Side-chain replacements in a minibinder designed against toxin CcdB

The target is toxin CcdB from Betaproteobacteria.

Target sequence: MARFDVYTNPDRSERVHTPFIIDLQNSFLVMLDTFVAVPLRVEAVIPGRLANIHPVFTIAGQDLVMDTPMMATFPKRGLGRPVTNLHSSQLDIQDALDALLGEY

Starting binder sequence: GDEDFFANDEDFAIFQALLATLARKLFGFIRNGAKSDKDERKIREYRRFLRDLLRFFLDGDDEVDEEDFRRLLRAAQRALERIFS

Co-folded model of the target and the binder:
Amino acid sequence: MARFDVYTNPDRSERVHTPFIIDLQNSFLVMLDTFVAVPLRVEAVIPGRLANIHPVFTIAGQDLVMDTPMMATFPKRGLGRPVTNLHSSQLDIQDALDALLGEY
Amino acid sequence: GDEDFFANDEDFAIFQALLATLARKLFGFIRNGAKSDKDERKIREYRRFLRDLLRFFLDGDDEVDEEDFRRLLRAAQRALERIFS
């Protein structure tokens, strides 16, 4: 698994509104059983979306919102193969993290 | 090594709780603003600890120092306890 890999959400009950998650974890931490990820969700379930914190990406033909404030830890077990990788969008992703957390 | 870093499930549970709490509180303050000077100070403290903790997990080029991570976790836990007291 690599940083910015996008996975199908392992929780089937969430997939209608949260079809994918994106891995943001530091690549040095590949040995951990968990990773830090952010859900990619339909806009309808994100009240008060702010474009600089909640960027939109197209995944498997679907426009989805990176719900940055909902970042969480996820187990690697049961994850499956990545659907795609958003490394090409890393500047937009970093801007969203900076907008939420403040620049250092 | 890495086994030592994650042999302590308590530290990881603390990190998970802090991550969820701090990220959502930060967004609330970005969107709605602080309600008082006391709340604003609490949010700056949260933001500092959350950024420092997340650098260990989100900065793709940095090596992780376990002692620094544990020190930041305990500092953030103490700050969270002050906010809810």
């Amino acid at each position: 698994m690599a940083r910015f890999d996008v996975y199908t959400n392992p929780d089937r009950s969430e997939r209608v509104h949260t079809p994918f998650i994106i891995d943001l974890q530091n690549s040095f931490l590949v040995m951990l059983d968990t990773f830090v990820a952010v859900p990619l969700r339909v806009e309808a379930v994100i009240p008060g979306r702010l474009a600089n914190i909640h960027p939109v990406f197209t995944i498997a033909g679907q426009d989805l919102v990176m719900d940055t404030p909902m970042m969480a830890t996820f187990p690697k077990r049961g994850l499956g193969r990545p659907v795609t990788n958003l490394h090409s969008s890393q500047l937009d992703i970093q801007d969203a993290l900076d907008a939420l957390l403040g620049e250092y | 090594g890495d086994e030592d870093f994650f042999a302590n499930d308590e530290d990881f549970a603390i990190f998970q709780a802090l991550l969820a709490t701090l990220a959502r509180k930060l967004f609330g303050f970005i969107r709605n603003g602080a309600k008082s000077d006391k709340d604003e100070r609490k949010i700056r403290e949260y933001r500092r600890f959350l950024r420092d903790l997340l650098r260990f997990f989100l900065d793709g080029d940095d090596e992780v120092d376990e002692e620094d991570f544990r020190r930041l976790l305990r500092a953030a836990q103490r700050a969270l306890e002050r906010i809810f007291s």

All structures and binding effects described here are computed predictions, not laboratory measurements.

(1) With binder Leu19 to Ala and Leu50 to Ile, the variant comes out behind the starting design in the prediction. Leu19 in helix 1 rests on target Met71 and Ala72, and the binder's Leu50 in helix 2 meets target Leu101. The variant has no reliable placement, perhaps because shortening one side chain and reshaping the other loosens this hydrophobic fit.

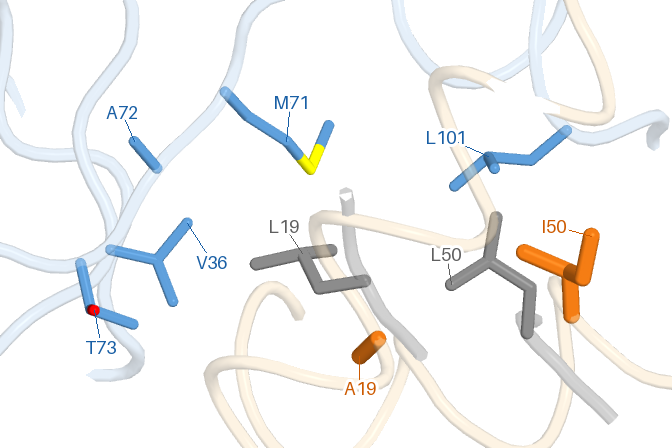
Binder Leu19 to Ala and Leu50 to Ile, with old side chains in gray, new ones in orange and target residues, including Met71, Ala72 and Leu101, in blue. Only one of the repeated predictions is pictured each time, with dashes for its possible hydrogen bonds; the description keeps to bonds found in a majority of the models.

(2) Binder Leu58 to Asp with Asp62 to Val weakens the modelled interaction. Leu58 in helix 2 lies against target Leu24, Val36 and Leu97, while the backbone of loop residue Asp62 hydrogen-bonds to target Asn26. No dependable complex emerges. Burying a carboxylate among nonpolar groups is a plausible cause.

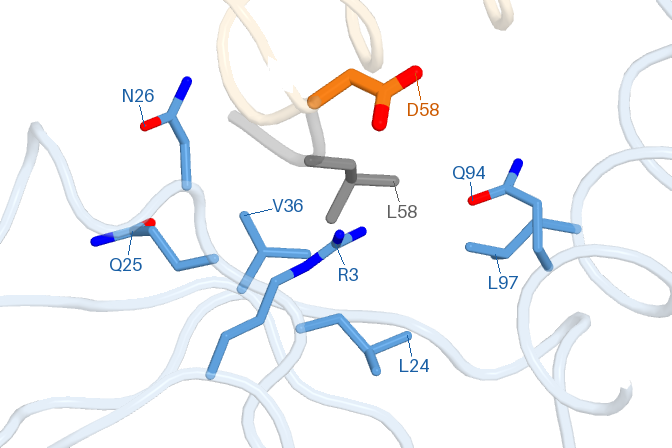
Binder Leu58 to Asp, overlaid on the earlier pose, with target Leu24, Val36 and Leu97.

(3) Binder Arg47 to Trp falls far behind in the prediction. From helix 2, the arginine hydrogen-bonds to the backbone of target Ala99 and Leu100 and leans on Leu101. A rigid indole probably cannot reproduce these bonds to the end of the target's helix, and the binder's position becomes uncertain.

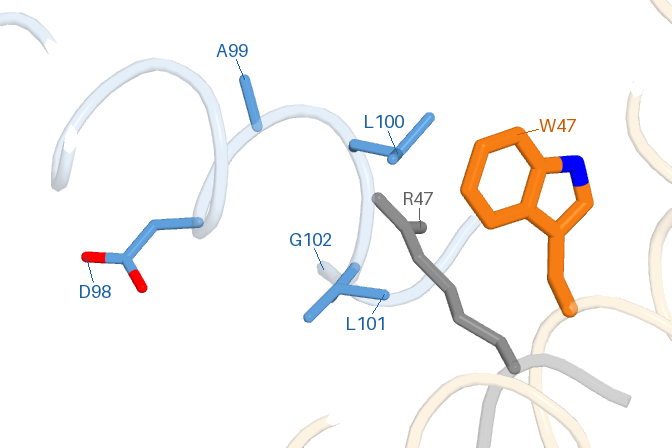
Binder Arg47 to Trp beside target Ala99, Leu100 and Leu101.

(4) Combining binder Phe12 to Trp and Arg51 to Glu makes the modelled interaction much weaker. Phe12 in helix 1 covers target Thr34 and Thr73, and Arg51 in helix 2 hydrogen-bonds to the backbone of target Leu101 and Glu103. Either the larger ring or an acid facing Glu103 could explain why no clear pose remains.

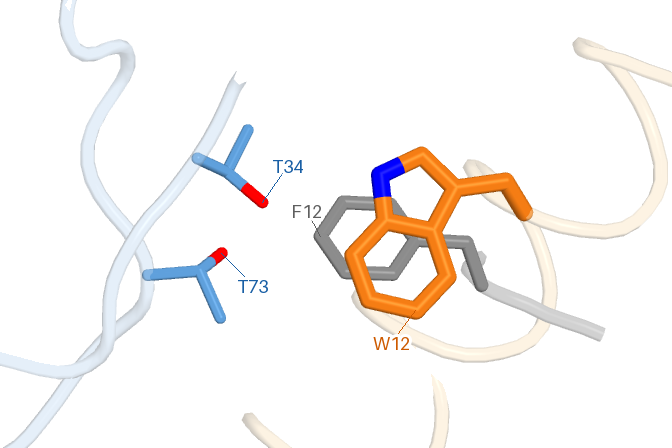
Binder Phe12 to Trp, overlaid on the earlier pose, with target Thr34 and Thr73.

(5) Binder Arg24 to Met and Leu26 to His, both in helix 1, put the variant far behind in the prediction. The original side chains touch target Met70 and Leu100, respectively. The variant's placement is unresolved; polar histidine may suit Leu100 poorly, although losing arginine could also matter.

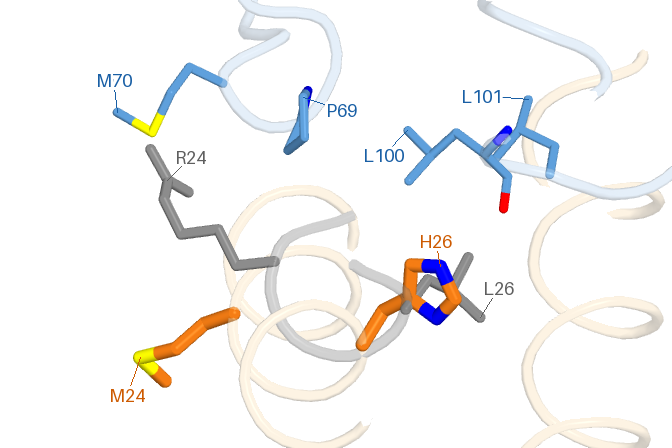
Binder Arg24 to Met and Leu26 to His, overlaid on the earlier pose, with target Met70 and Leu100.

(6) After binder Arg31 to Pro, the modelled interaction is weaker. Arg31 only grazes target Gly48 and Leu50, so lost contacts hardly explain the uncertain docking. Proline lacks a backbone NH and may distort helix 1.

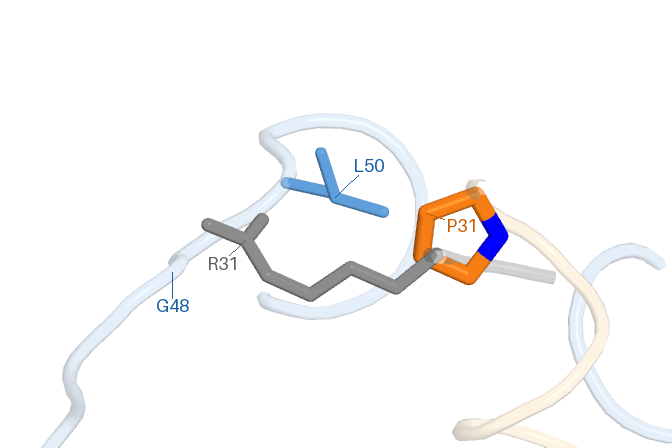
Binder Arg31 to Pro near target Gly48 and Leu50.

(7) The variant with binder Leu54 to Lys and Leu58 to Ala comes out far behind in the prediction. In helix 2, Leu54 contacts target Met71 and Leu101, and Leu58 covers target Leu24, Val36 and Leu97. Adding charge and removing bulk probably undermine this hydrophobic patch, and no convincing pose results. The starting design remains the current lead.

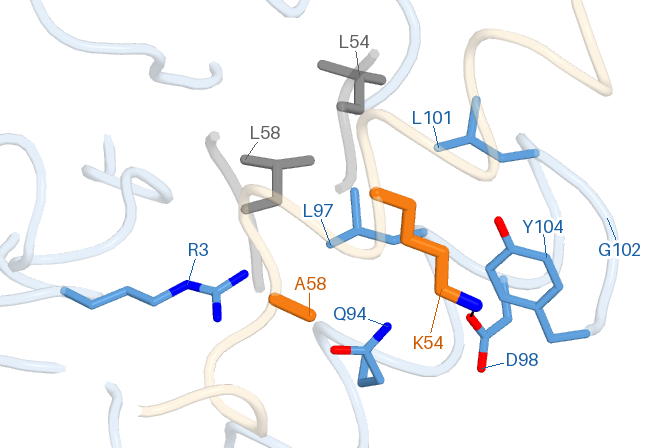
Binder Leu54 to Lys and Leu58 to Ala, with target residues including Leu97 and Leu101.

(8) Binder Leu58 to Phe strengthens the modelled interaction, and this variant becomes the current lead. The ring keeps target Leu24 and reaches Gln25, Tyr104 and the side of Arg3, giving up Val36, Leu97 and a backbone hydrogen bond to Arg3. Elsewhere, binder Gln16 gains hydrogen bonds to target Gln25 and Thr34, while binder Phe12 shifts from target Thr34 and Thr73 to Leu29. Phenylalanine may fill the site better and help reseat helix 1.

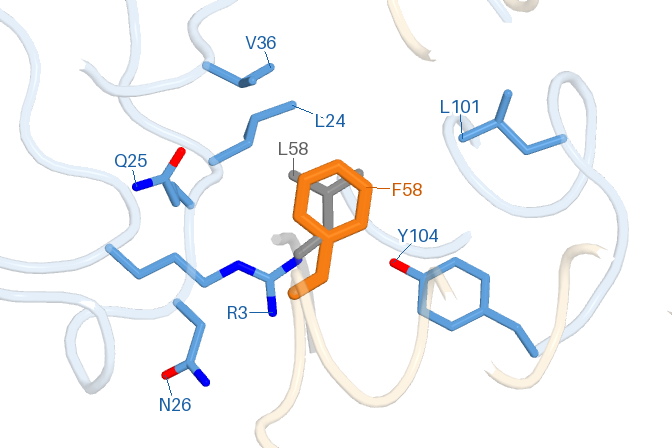
Binder Leu58 to Phe among target Arg3, Leu24, Gln25 and Tyr104.

(9) Binder Arg24 to Ile with Arg51 to Val leaves the modelled interaction much weaker. In the current lead, Arg24 lies on target Met70 and hydrogen-bonds to the Met71 backbone, while Arg51 rests on target Tyr104. The variant cannot be placed reliably, possibly because short, branched side chains lack arginine's reach and polar tip.

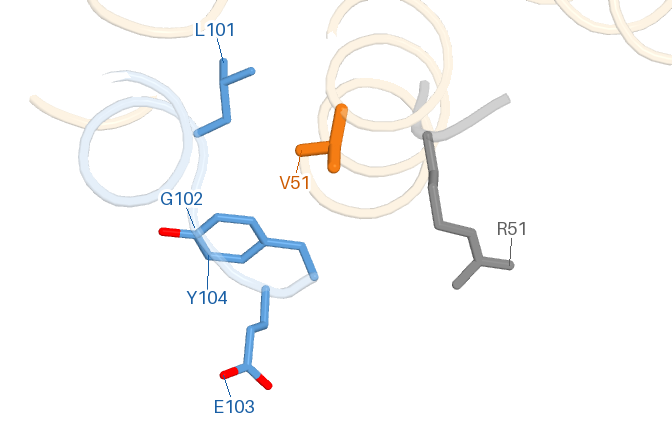
Binder Arg51 to Val near target Leu101, Glu103 and Tyr104.

(10) With binder Phe15 to Gly and Asp59 to Gln, the variant comes out ahead in the prediction and becomes the current lead. Position 15 in helix 1 has no consistent target contact before or after. In helix 2, Asp59's salt bridge to target Arg3 gives way to a faint contact with Asn26. Binder Asn8 gains a hydrogen bond to target Asp33, and binder Leu50 reaches target Leu100, but other contacts lapse. These changes do not clearly explain the gain.

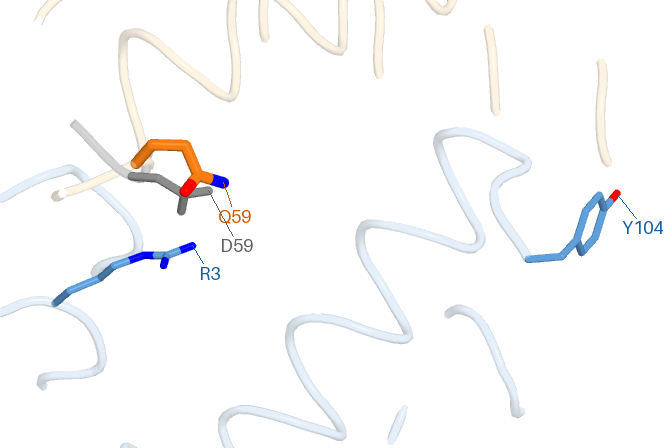
Binder Asp59 to Gln with target Arg3 and Tyr104.

(11) The modelled interaction gets much weaker with binder Ala23 to Leu and Arg24 to Met. These helix 1 neighbours face a target loop, Ala23 against Pro69 and Met71, and Arg24 against Met70. Leucine may crowd a space suited to a methyl group, but every variant lacking Arg24 also loses a defined pose, so the cause is ambiguous.

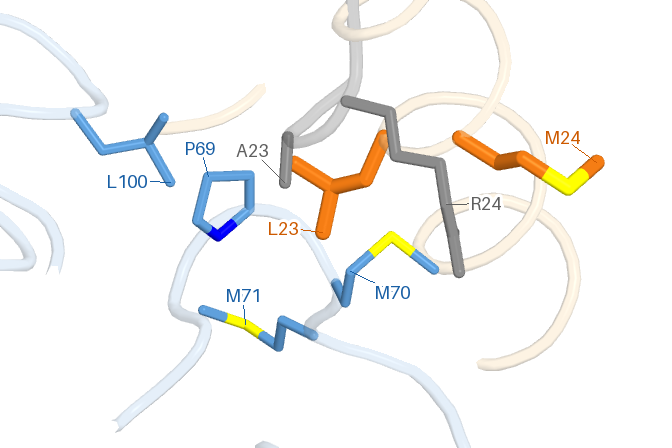
Binder Ala23 to Leu and Arg24 to Met facing target Pro69, Met70 and Met71.

(12) Binder Phe57 to Ile lands far behind in the prediction. This helix 2 residue keeps its backbone hydrogen bond to target Asn26 but exchanges Leu29 for Val36. Helix 1 loses contact at target Val36 and Pro69, while binder Arg51 and Arg55 pick up target Tyr104. The aromatic ring may be needed to reach Leu29 and seat the binder.

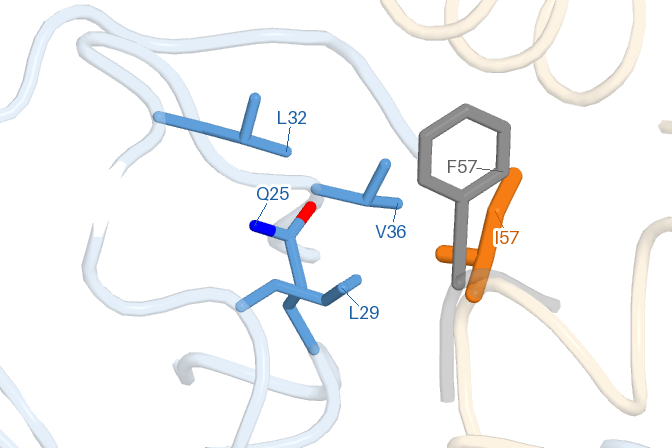
Binder Phe57 to Ile with target Leu29 and Val36.

(13) Binder Asn8 to Gln with Gln16 to Trp greatly weakens the modelled interaction. Loop residue Asn8 touches target Leu32 and hydrogen-bonds to Asp33. Gln16 in helix 1 hydrogen-bonds to target Gln25 and Thr34 and lies against Val36 and Thr73. A bulky indole is unlikely to preserve that network, and no trustworthy pose is found.

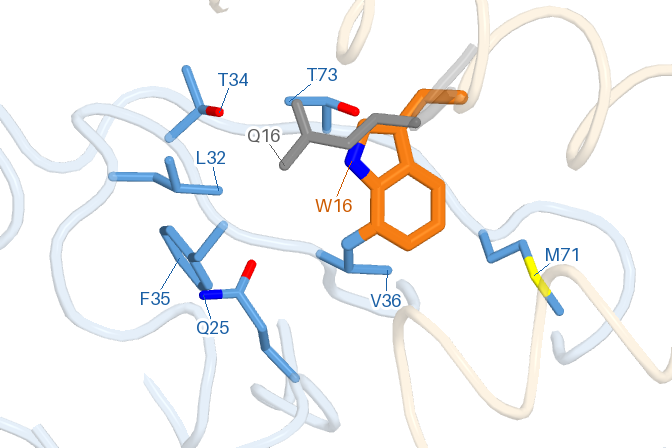
Binder Gln16 to Trp among target Gln25, Thr34, Val36 and Thr73.

(14) The pairing of binder Gln16 to Tyr and Phe58 to Trp trails far behind in the prediction. Gln16's hydrogen-bonding amide is again removed. Phe58, now enclosed by target Leu24, Gln25, Val36, Met71 and Leu97, may have no room to grow. Either replacement could account for the ill-defined complex.

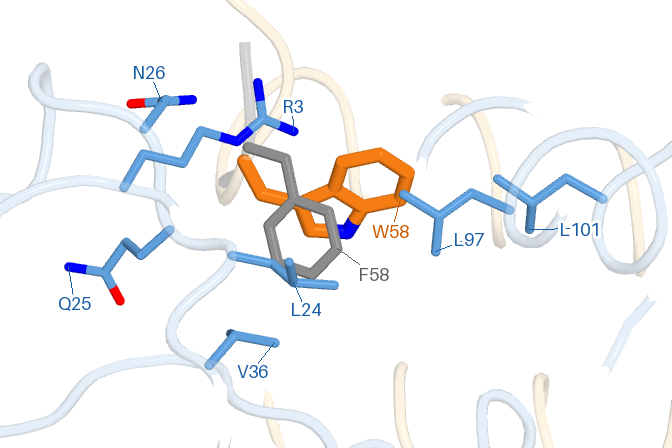
Binder Phe58 to Trp among target Leu24, Gln25, Val36 and Leu97.

(15) With binder Phe57 to Leu and Glu63 to Asp, the modelled interaction becomes much weaker. Leu57 retains the backbone bond to target Asn26 but loses Leu29, and binder Phe58 loses target Met71. Binder Asp9 also approaches the like-charged target Asp33. Loop position 63 makes no lasting contact in either form, so the missing ring is the likelier cause, as with isoleucine.

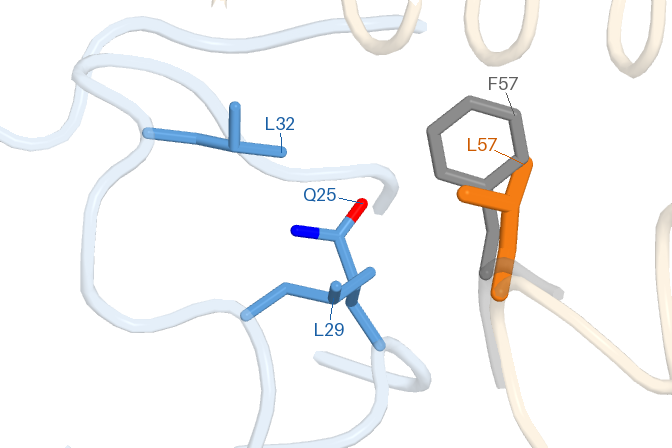
Binder Phe57 to Leu with target Gln25, Leu29 and Leu32.

(16) Binder Ala17 to Glu and Leu19 to Met, both in helix 1, move the variant ahead in the prediction, making it the current lead. Ala17 only brushes target Thr73, whereas glutamate hydrogen-bonds to it. Met19 keeps leucine's contacts with target Val36 and Met71, although binder Asn8 loses its bond to target Asp33. The new bond or methionine's flexibility could supply the gain.

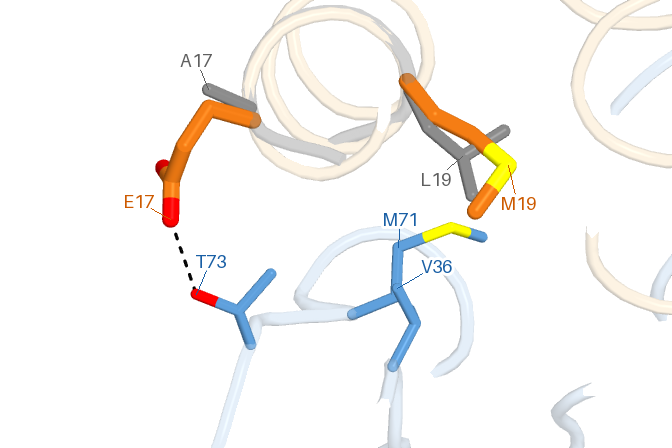
Binder Ala17 to Glu and Leu19 to Met with target Val36, Met71 and Thr73.

(17) Following binder Leu26 to Val and Val64 to Leu, the modelled interaction gets stronger, and both replacements are kept. Leu26 only skims target Leu100 and Leu101, while valine settles against Leu100. Loop position 64 loses target Leu29, and binder Arg51 gains contact with target Glu103. A closer nonpolar fit at 26 may help, though its effect is not isolated.

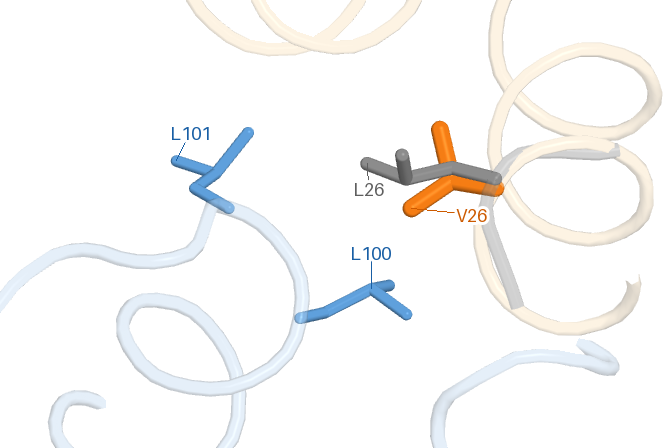
Binder Leu26 to Val beside target Leu100 and Leu101.

Variant 17 is the best design overall, far ahead of the start in the prediction and with a confidently modelled interface. It carries Phe15 to Gly, Ala17 to Glu, Leu19 to Met, Leu26 to Val, Phe58 to Phe's position unchanged since variant 8 (Leu58 to Phe), Asp59 to Gln and Val64 to Leu.

Final binder sequence: GDEDFFANDEDFAIGQELMATLARKVFGFIRNGAKSDKDERKIREYRRFLRDLLRFFFQGDDELDEEDFRRLLRAAQRALERIFS

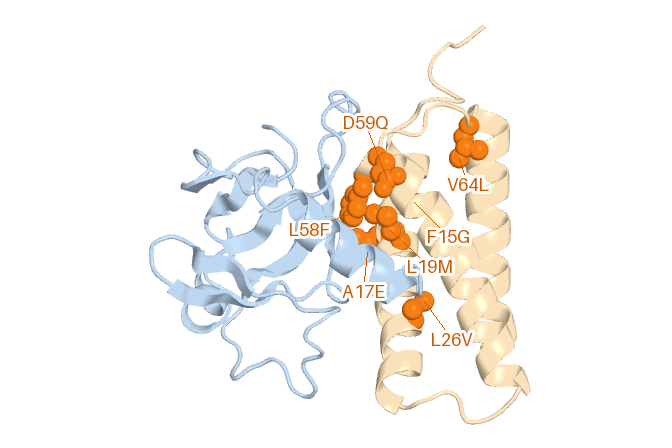
The final complex, with the target in pale blue, the binder in pale orange and side chains that differ from the start as orange spheres.

Against CcdB, the predictions favor a hydrophobic centre with well-placed polar groups around it. Phenylalanine is preferred at binder position 57, against target Leu29, and at 58, against target Leu24, Gln25, Val36 and Leu97. Nonpolar side chains at binder 19, 26, 50 and 54 cover target Val36, Met71, Leu100 and Leu101, with a small residue at 23 beside target Pro69. Binder Phe27 and Ile30, never varied, extend this surface to target Ile53.

Among the binder's polar residues, Gln16 bonds to target Gln25 and Thr34, and Glu17 to target Thr73. Arg24 reaches the target's Met71 backbone, Arg47 reaches that of Leu100 and Leu101, and Arg51 forms a salt bridge with target Glu103.

The predictions disfavor tryptophan at binder 47, aliphatic side chains at 57 and proline at 31. With less certainty, because the replacements came in pairs, they also disfavor aromatics at 16, charge at 54 or 58, alanine at 19 or 58, added bulk at 12 or 23, histidine at 26, tryptophan at 58 and loss of arginine at 24 or 51.